Antibody swaps against an HTH MerR-type domain

The binder covers a hydrophobic, largely helical patch, bordered by charged and polar residues, on an HTH MerR-type domain-containing protein from Candidatus Roizmanbacteria. All structures and binding changes here are predictions, not measurements.

Target: MSDKPKNQPSVSLDNLPDLMTIKEVSHLLRVSPLTIKRWGKKGKLPAIRINSRGDRRYKKEVILRLLGEEKKEE

Starting antibody Fv: VH: EVQLVESGGGLVKPGGSLRLSCAASGFTLSRYSMHWVRQAPGKGLEWVSSIIAGFDNTYYADSVKGRFTISRDNSGNSLFLQMNSLRVEDTAVYYCARLVLLTSGGQLALALRNWGQGTLVTVSS VL: QSVLTQTPSASGTPGQRVTISCSGSRSDIGSLDMYWFQQFPGAAPQLLIYRHKYRPSGVPARFSGSKSDTSASLAISGLRSEDEAHYYCAALDITLFSWVFGGGTKVTVL

Modelled complex:
Amino acid sequence: MSDKPKNQPSVSLDNLPDLMTIKEVSHLLRVSPLTIKRWGKKGKLPAIRINSRGDRRYKKEVILRLLGEEKKEE
Amino acid sequence: EVQLVESGGGLVKPGGSLRLSCAASGFTLSRYSMHWVRQAPGKGLEWVSSIIAGFDNTYYADSVKGRFTISRDNSGNSLFLQMNSLRVEDTAVYYCARLVLLTSGGQLALALRNWGQGTLVTVSS
Amino acid sequence: QSVLTQTPSASGTPGQRVTISCSGSRSDIGSLDMYWFQQFPGAAPQLLIYRHKYRPSGVPARFSGSKSDTSASLAISGLRSEDEAHYYCAALDITLFSWVFGGGTKVTVL
Repeated sequence: MSDKPKNQPSVSLDNLPDLMTIKEVSHLLRVSPLTIKRWGKKGKLPAIRINSRGDRRYKKEVILRLLGEEKKEE
Repeated sequence: EVQLVESGGGLVKPGGSLRLSCAASGFTLSRYSMHWVRQAPGKGLEWVSSIIAGFDNTYYADSVKGRFTISRDNSGNSLFLQMNSLRVEDTAVYYCARLVLLTSGGQLALALRNWGQGTLVTVSS
Repeated sequence: QSVLTQTPSASGTPGQRVTISCSGSRSDIGSLDMYWFQQFPGAAPQLLIYRHKYRPSGVPARFSGSKSDTSASLAISGLRSEDEAHYYCAALDITLFSWVFGGGTKVTVL
């Protein structure tokens, strides 16, 4: 593991996990886990449940689509 | 076609306030992350502020934090930048820009695809 | 202050190849998603290259981008008088939802 100097630009999209935890999404977007769950309820940020406890995971692609996917105009 | 048109620039004294507008057409502004980027005369580009798609989460450069407020009006399909406590170093052309997801070669990227023409803010005594 | 450093100018004659570089002053640029913007005098920037080497539709193939661990490069082959402009490298910082721009390179066509 390399040490990087403080105050560097942050993580690029290539360096993000393909499947992120709610804590990782919360850190990335700087929003609370509660907000992330609300976005999920609205259908804007669907989660995958990965075990019997229903732990949430989020695909990186879904997060990127939330941020900038063009929608068809009606 | 996608268009962004900024307005509201002008001459203002240090300590004053100004509100910039960015009118959008050809897309629903509230569905996209939007950015303000500025350029001081003869200088390079500097990111100022962003608002996240579909929600009111906002982000600011340290140089403007506490003084500038980004917002949008869904009914008017417009983005705003309220600038308070203006300083000489805020003198710049201010652009609004739309963040869009692009795909090429199987790779995803978020990019500032669409830009307005800019509006000039001059802060001078 | 920019963490992305560009040489301030470059020049060439029509038909030549011009290369513009962009380096990080305190960072490993190889881990950044790199972009290039073209800006004509009096106009807004236009996206030229995204994610190191990809061209959006409408950008001619004579513009090409590349990236190594220490630098990003924009090359203009077959230089034309209409390529006279400022060129900015940039990176997206997704954690701050912000952009970092280089200082720009003015390309002059002689």

Numbering runs sequentially along each chain. Antibody residues are marked heavy or light; unmarked residues are the target's.

1. Q: Judging by predicted binding, is heavy Y32K+N57Y worth synthesizing? A: No, it is predicted to bind worse. Heavy Y32 in CDR-H1 rests against E70, while heavy N57 grazes V31 and W39. Lysine might suit a glutamate neighbor, but the variant cannot be placed reliably, so the cause is unclear.

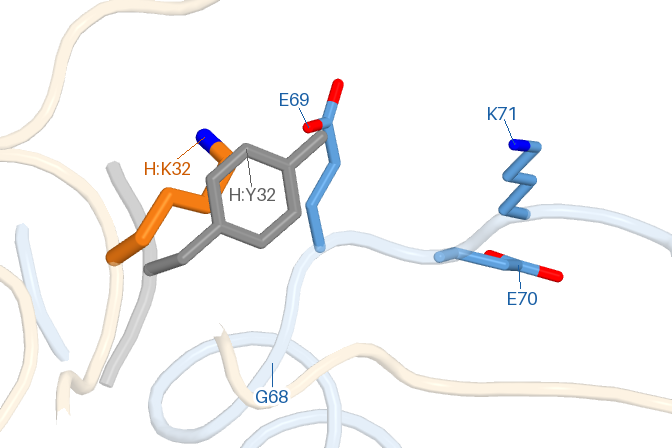
Heavy Y32K near E69 and E70, with the old side chain gray, the new one orange and target residues blue. Only one of the repeated predictions is pictured each time, with dashes for its possible hydrogen bonds; only those that persist from model to model count as bonds in the text.

2. Q: Is heavy L99K + light I94L predicted to strengthen or weaken binding? A: It is predicted to weaken it. Heavy L99 skims L67 and G68, and light I94 in CDR-L3 nestles against L13, L28 and L67. No dependable pose emerges; a charge beside this greasy patch may be costly.

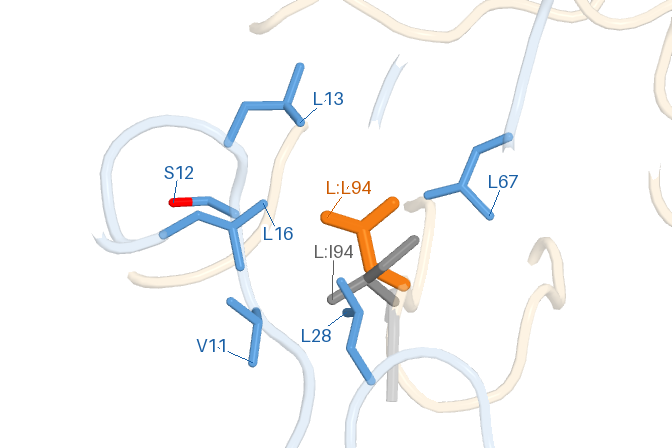
Light I94L near L13, L28 and L67.

3. Q: What is the predicted effect of heavy S33G+L108I? A: Negative. Heavy S33 hydrogen-bonds to the L67 backbone, and heavy L108 lies against E61 and L64. Glycine lacks the hydroxyl and isoleucine branches differently, but the new contacts are uncertain.

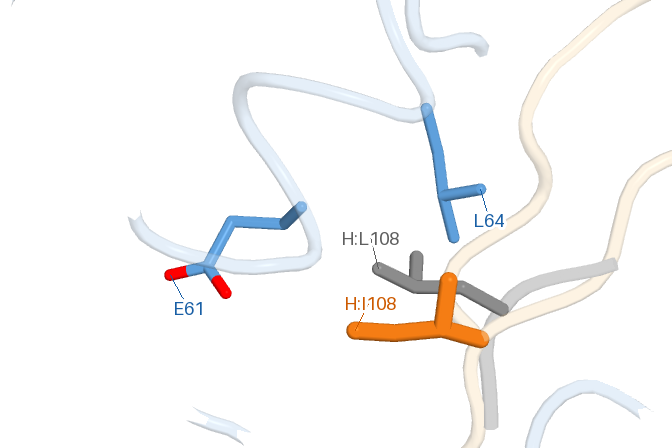
Heavy L108I beside E61 and L64.

4. Q: Would heavy S33R + light D33A+F97K be a stronger or weaker candidate? A: Far weaker, the prediction suggests. Alanine removes an acid near D14, but heavy S33 and light F97, both touching L67, become long cations. These may suit a leucine poorly, though no trustworthy pose shows it.

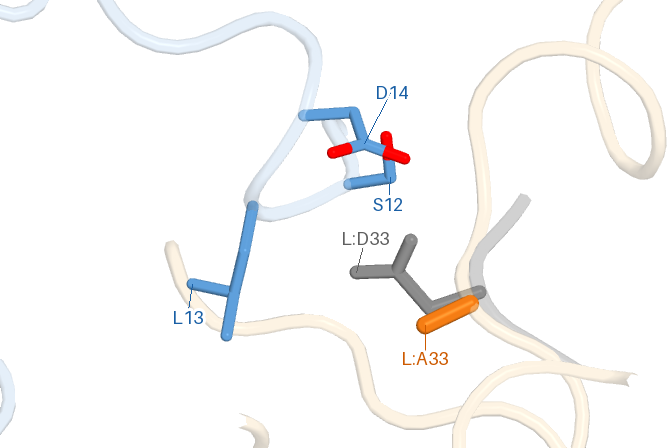
Light D33A near S12, L13 and D14, with the variant laid onto the earlier design's pose.

5. Q: Is heavy S33Y+L110Y + light F97H worth making? A: No, it is expected to bind much worse. All the original residues touch L67, and heavy L110 also meets L13 and L64. Larger or more polar rings may not fit here, but the variant's placement is unresolved.

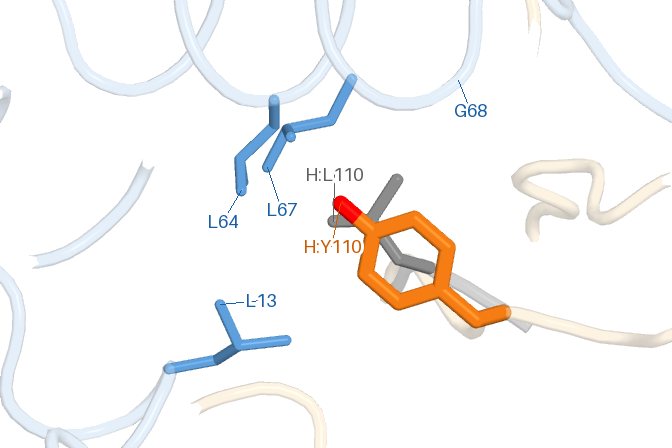
Heavy L110Y near L13, L64 and L67.

6. Q: Is heavy Y32F+I52V predicted to strengthen or weaken binding? A: Neither; predicted binding stays about the same. The ring at heavy 32 moves from E70 to E69 and K71, while the shorter valine nearly loses L67. New contacts along the target's tail may offset that loss. The starting design remains the best design so far.

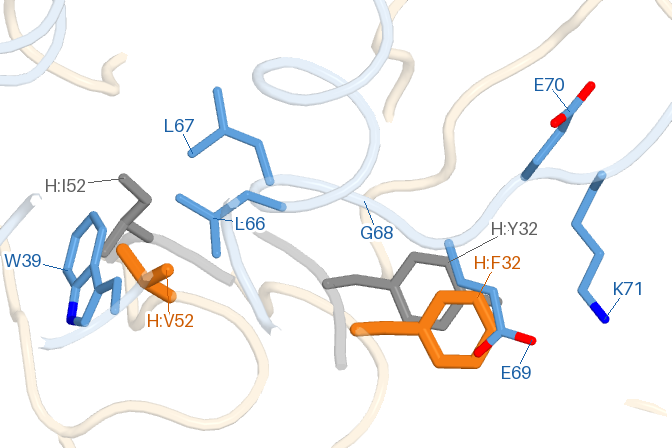
Heavy Y32F+I52V near L67, E69, E70 and K71.

7. Q: What is the predicted effect of heavy A53S+L108Y? A: Positive. Heavy 53 in CDR-H2 trades packing on L67 for a hydrogen bond to the L66 backbone. Heavy Y108 in CDR-H3 retains E61 and L64 and adds a hydrogen bond to E61, while heavy R31 gains a salt bridge with E69. Hydroxyls plausibly suit this polar rim. Both swaps are kept.

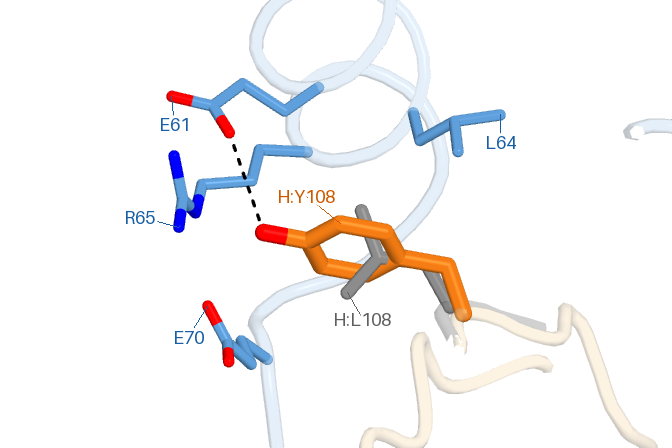
Heavy L108Y beside E61, L64 and R65.

8. Q: Would heavy Y32W + light L96G be a stronger or weaker candidate? A: Stronger, by prediction. Tryptophan gives up tyrosine's hydrogen bond to E69 but spreads across G68, E69 and E70. Light 96 only brushes R30 either way. The pose shifts, and heavy R31 switches its salt bridge to E70 and its backbone bond to K71. The broader ring may help, though it is not tested alone. Both swaps carry forward.

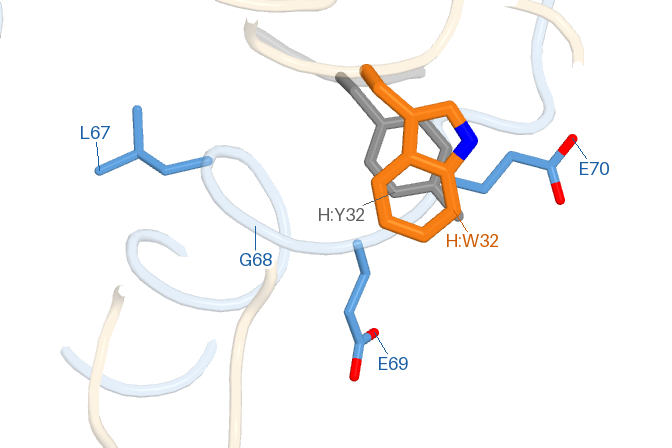
Heavy Y32W against G68, E69 and E70.

9. Q: Is heavy G54H+N57T + light L32Y worth synthesizing? A: Yes, binding is predicted to improve. Each replaces a glancing contact with a closer one. Heavy H54 hydrogen-bonds to the K44 backbone and leans on L66, and heavy T57 meets W39. Light Y32 in CDR-L1 covers P9 and V11 and bonds to the P9 backbone. Heavy F55 also gains L29, L45 and L67. The benefit may be shared, and this becomes the best design so far.

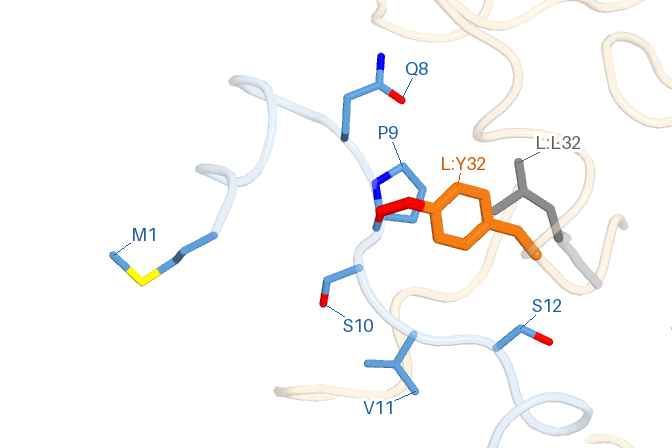
Light L32Y beside P9, S10 and V11.

10. Q: Is light Y32T+R51Y predicted to strengthen or weaken binding? A: It is predicted to weaken it. Threonine holds V11 but loses P9, apparently lacking the reach. Light 51 in CDR-L2 exchanges its salt bridge with D14 for packing and a neutral hydrogen bond, and the pose shifts. Either loss could matter.

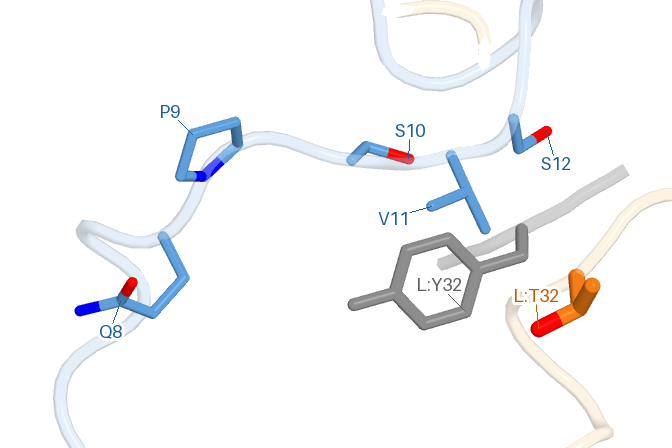
Light Y32T near P9 and V11.

11. Q: What is the predicted effect of heavy V100S+L110Y? A: Strongly negative. Heavy 100 stays marginal, while heavy Y110 keeps L64 and L67, adds L13 and bonds to the L64 backbone. However, the pose shifts and heavy R31 leaves E70 and K71 for E69. Tyrosine may be too bulky for this site, consistent with step 5, though neither step isolates it.

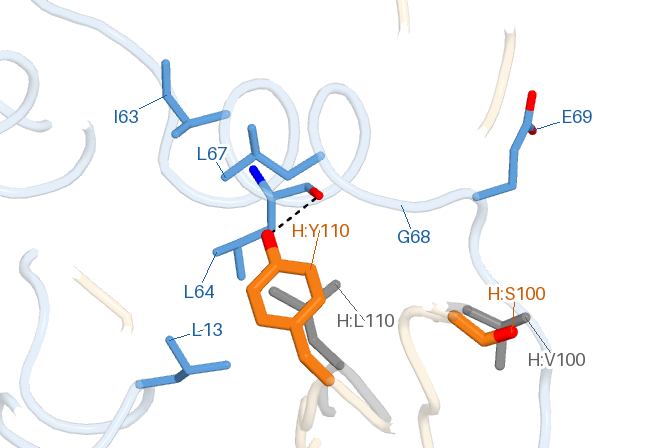
Heavy V100S+L110Y near L13, L64, L67 and E69.

12. Q: Would heavy W32Y + light Y32F be a stronger or weaker candidate? A: Weaker, it is predicted. The smaller heavy-chain ring retains E69 but loses E70. Light F32, lacking the hydroxyl that bonded to P9, leaves P9 and V11 and just grazes S12. The pose moves, and heavy R31 again lets go of E70 and K71. Both swaps may contribute.

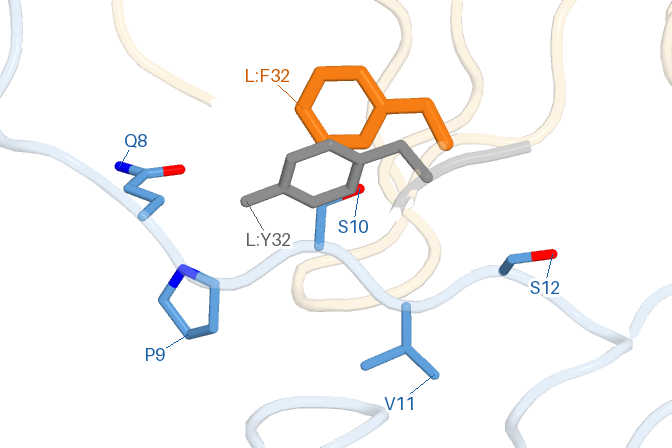
Light Y32F near P9, V11 and S12.

13. Q: Is heavy L99R+L101F+Y108W worth making? A: No, it is predicted to bind far worse. Heavy R99 gains a bond to the L67 backbone, but heavy F101 loses leucine's backbone bond to G68 and its packing on R65 and E69. Heavy W108 hardly reaches E61 and drops the bonds to E61 and R65. The larger residues may keep CDR-H3 from seating against the helix.

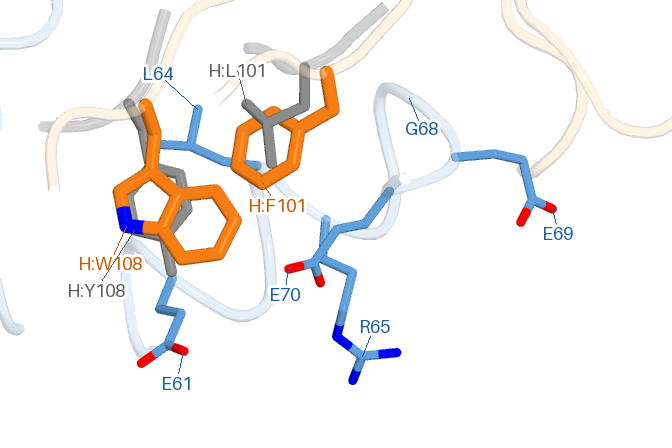
Heavy L101F+Y108W near E61, L64, R65 and G68.

14. Q: Is heavy R31Y+W32F predicted to strengthen or weaken binding? A: It is predicted to weaken it greatly. Heavy Y31 still touches E70 but loses the salt bridges to E70 and E73 and the backbone bond to K71. Heavy F32 still covers E69 and E70. The pose shifts, and heavy H54 and F55 shed contacts. Losing the positive charge is the likelier cause, since phenylalanine at heavy 32 seems tolerated in step 6.

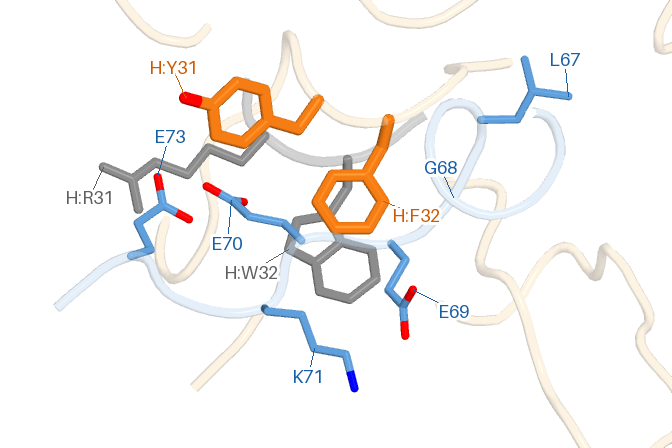
Heavy R31Y+W32F near E69, E70, K71 and E73.

15. Q: What is the predicted effect of heavy Y108F+A109D? A: Neutral. Heavy F108 rests on E61 and R65 without tyrosine's hydrogen bonds, and heavy 109 only skims L13 either way. The hydroxyl may therefore be dispensable, unless other changes compensate. Neither swap is kept.

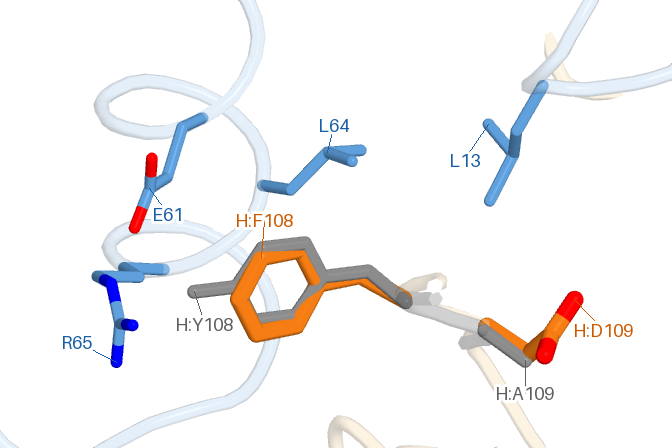
Heavy Y108F+A109D near L13, E61 and R65.

The best design overall comes from step 9 and carries heavy Y32W+A53S+G54H+N57T+L108Y and light L32Y+L96G. It is predicted to bind far better than the start, with moderate confidence in the modelled interface.

Final design: VH: EVQLVESGGGLVKPGGSLRLSCAASGFTLSRWSMHWVRQAPGKGLEWVSSIISHFDTTYYADSVKGRFTISRDNSGNSLFLQMNSLRVEDTAVYYCARLVLLTSGGQYALALRNWGQGTLVTVSS VL: QSVLTQTPSASGTPGQRVTISCSGSRSDIGSYDMYWFQQFPGAAPQLLIYRHKYRPSGVPARFSGSKSDTSASLAISGLRSEDEAHYYCAALDITGFSWVFGGGTKVTVL

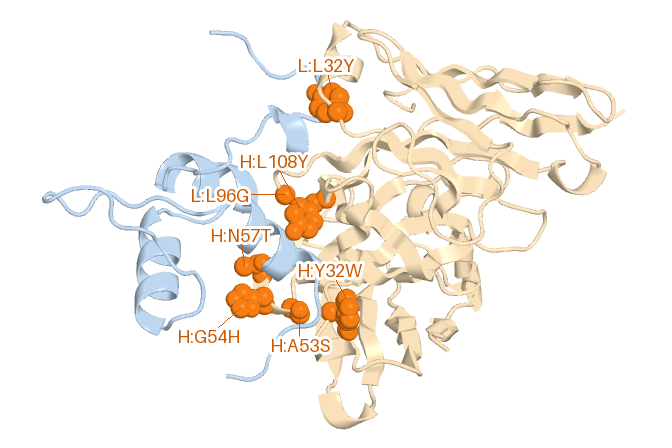
The final complex, with the target pale blue, the binder pale orange and side chains that differ from the start as orange spheres.

What does this target want? The predictions favor hydrophobic side chains over the patch around L29, L64 and L67: heavy I52, F55, L101 and L110, with light I94 and F97. Beside them, small heavy S33 bonds to the L67 backbone.

At the rim, they favor arginines at heavy 31 for the acidic tail and light 51 for D14, tryptophan at heavy 32, and tyrosine or phenylalanine at heavy 108. Light Y32 and heavy H54 combine packing with bonds to the target's backbone, and heavy T57 rests on W39.

They disfavor new charges near L67, bulky rings at heavy 33, 101 or 110, and removing those arginines. Because the swaps come in groups, each single-position preference remains an inference.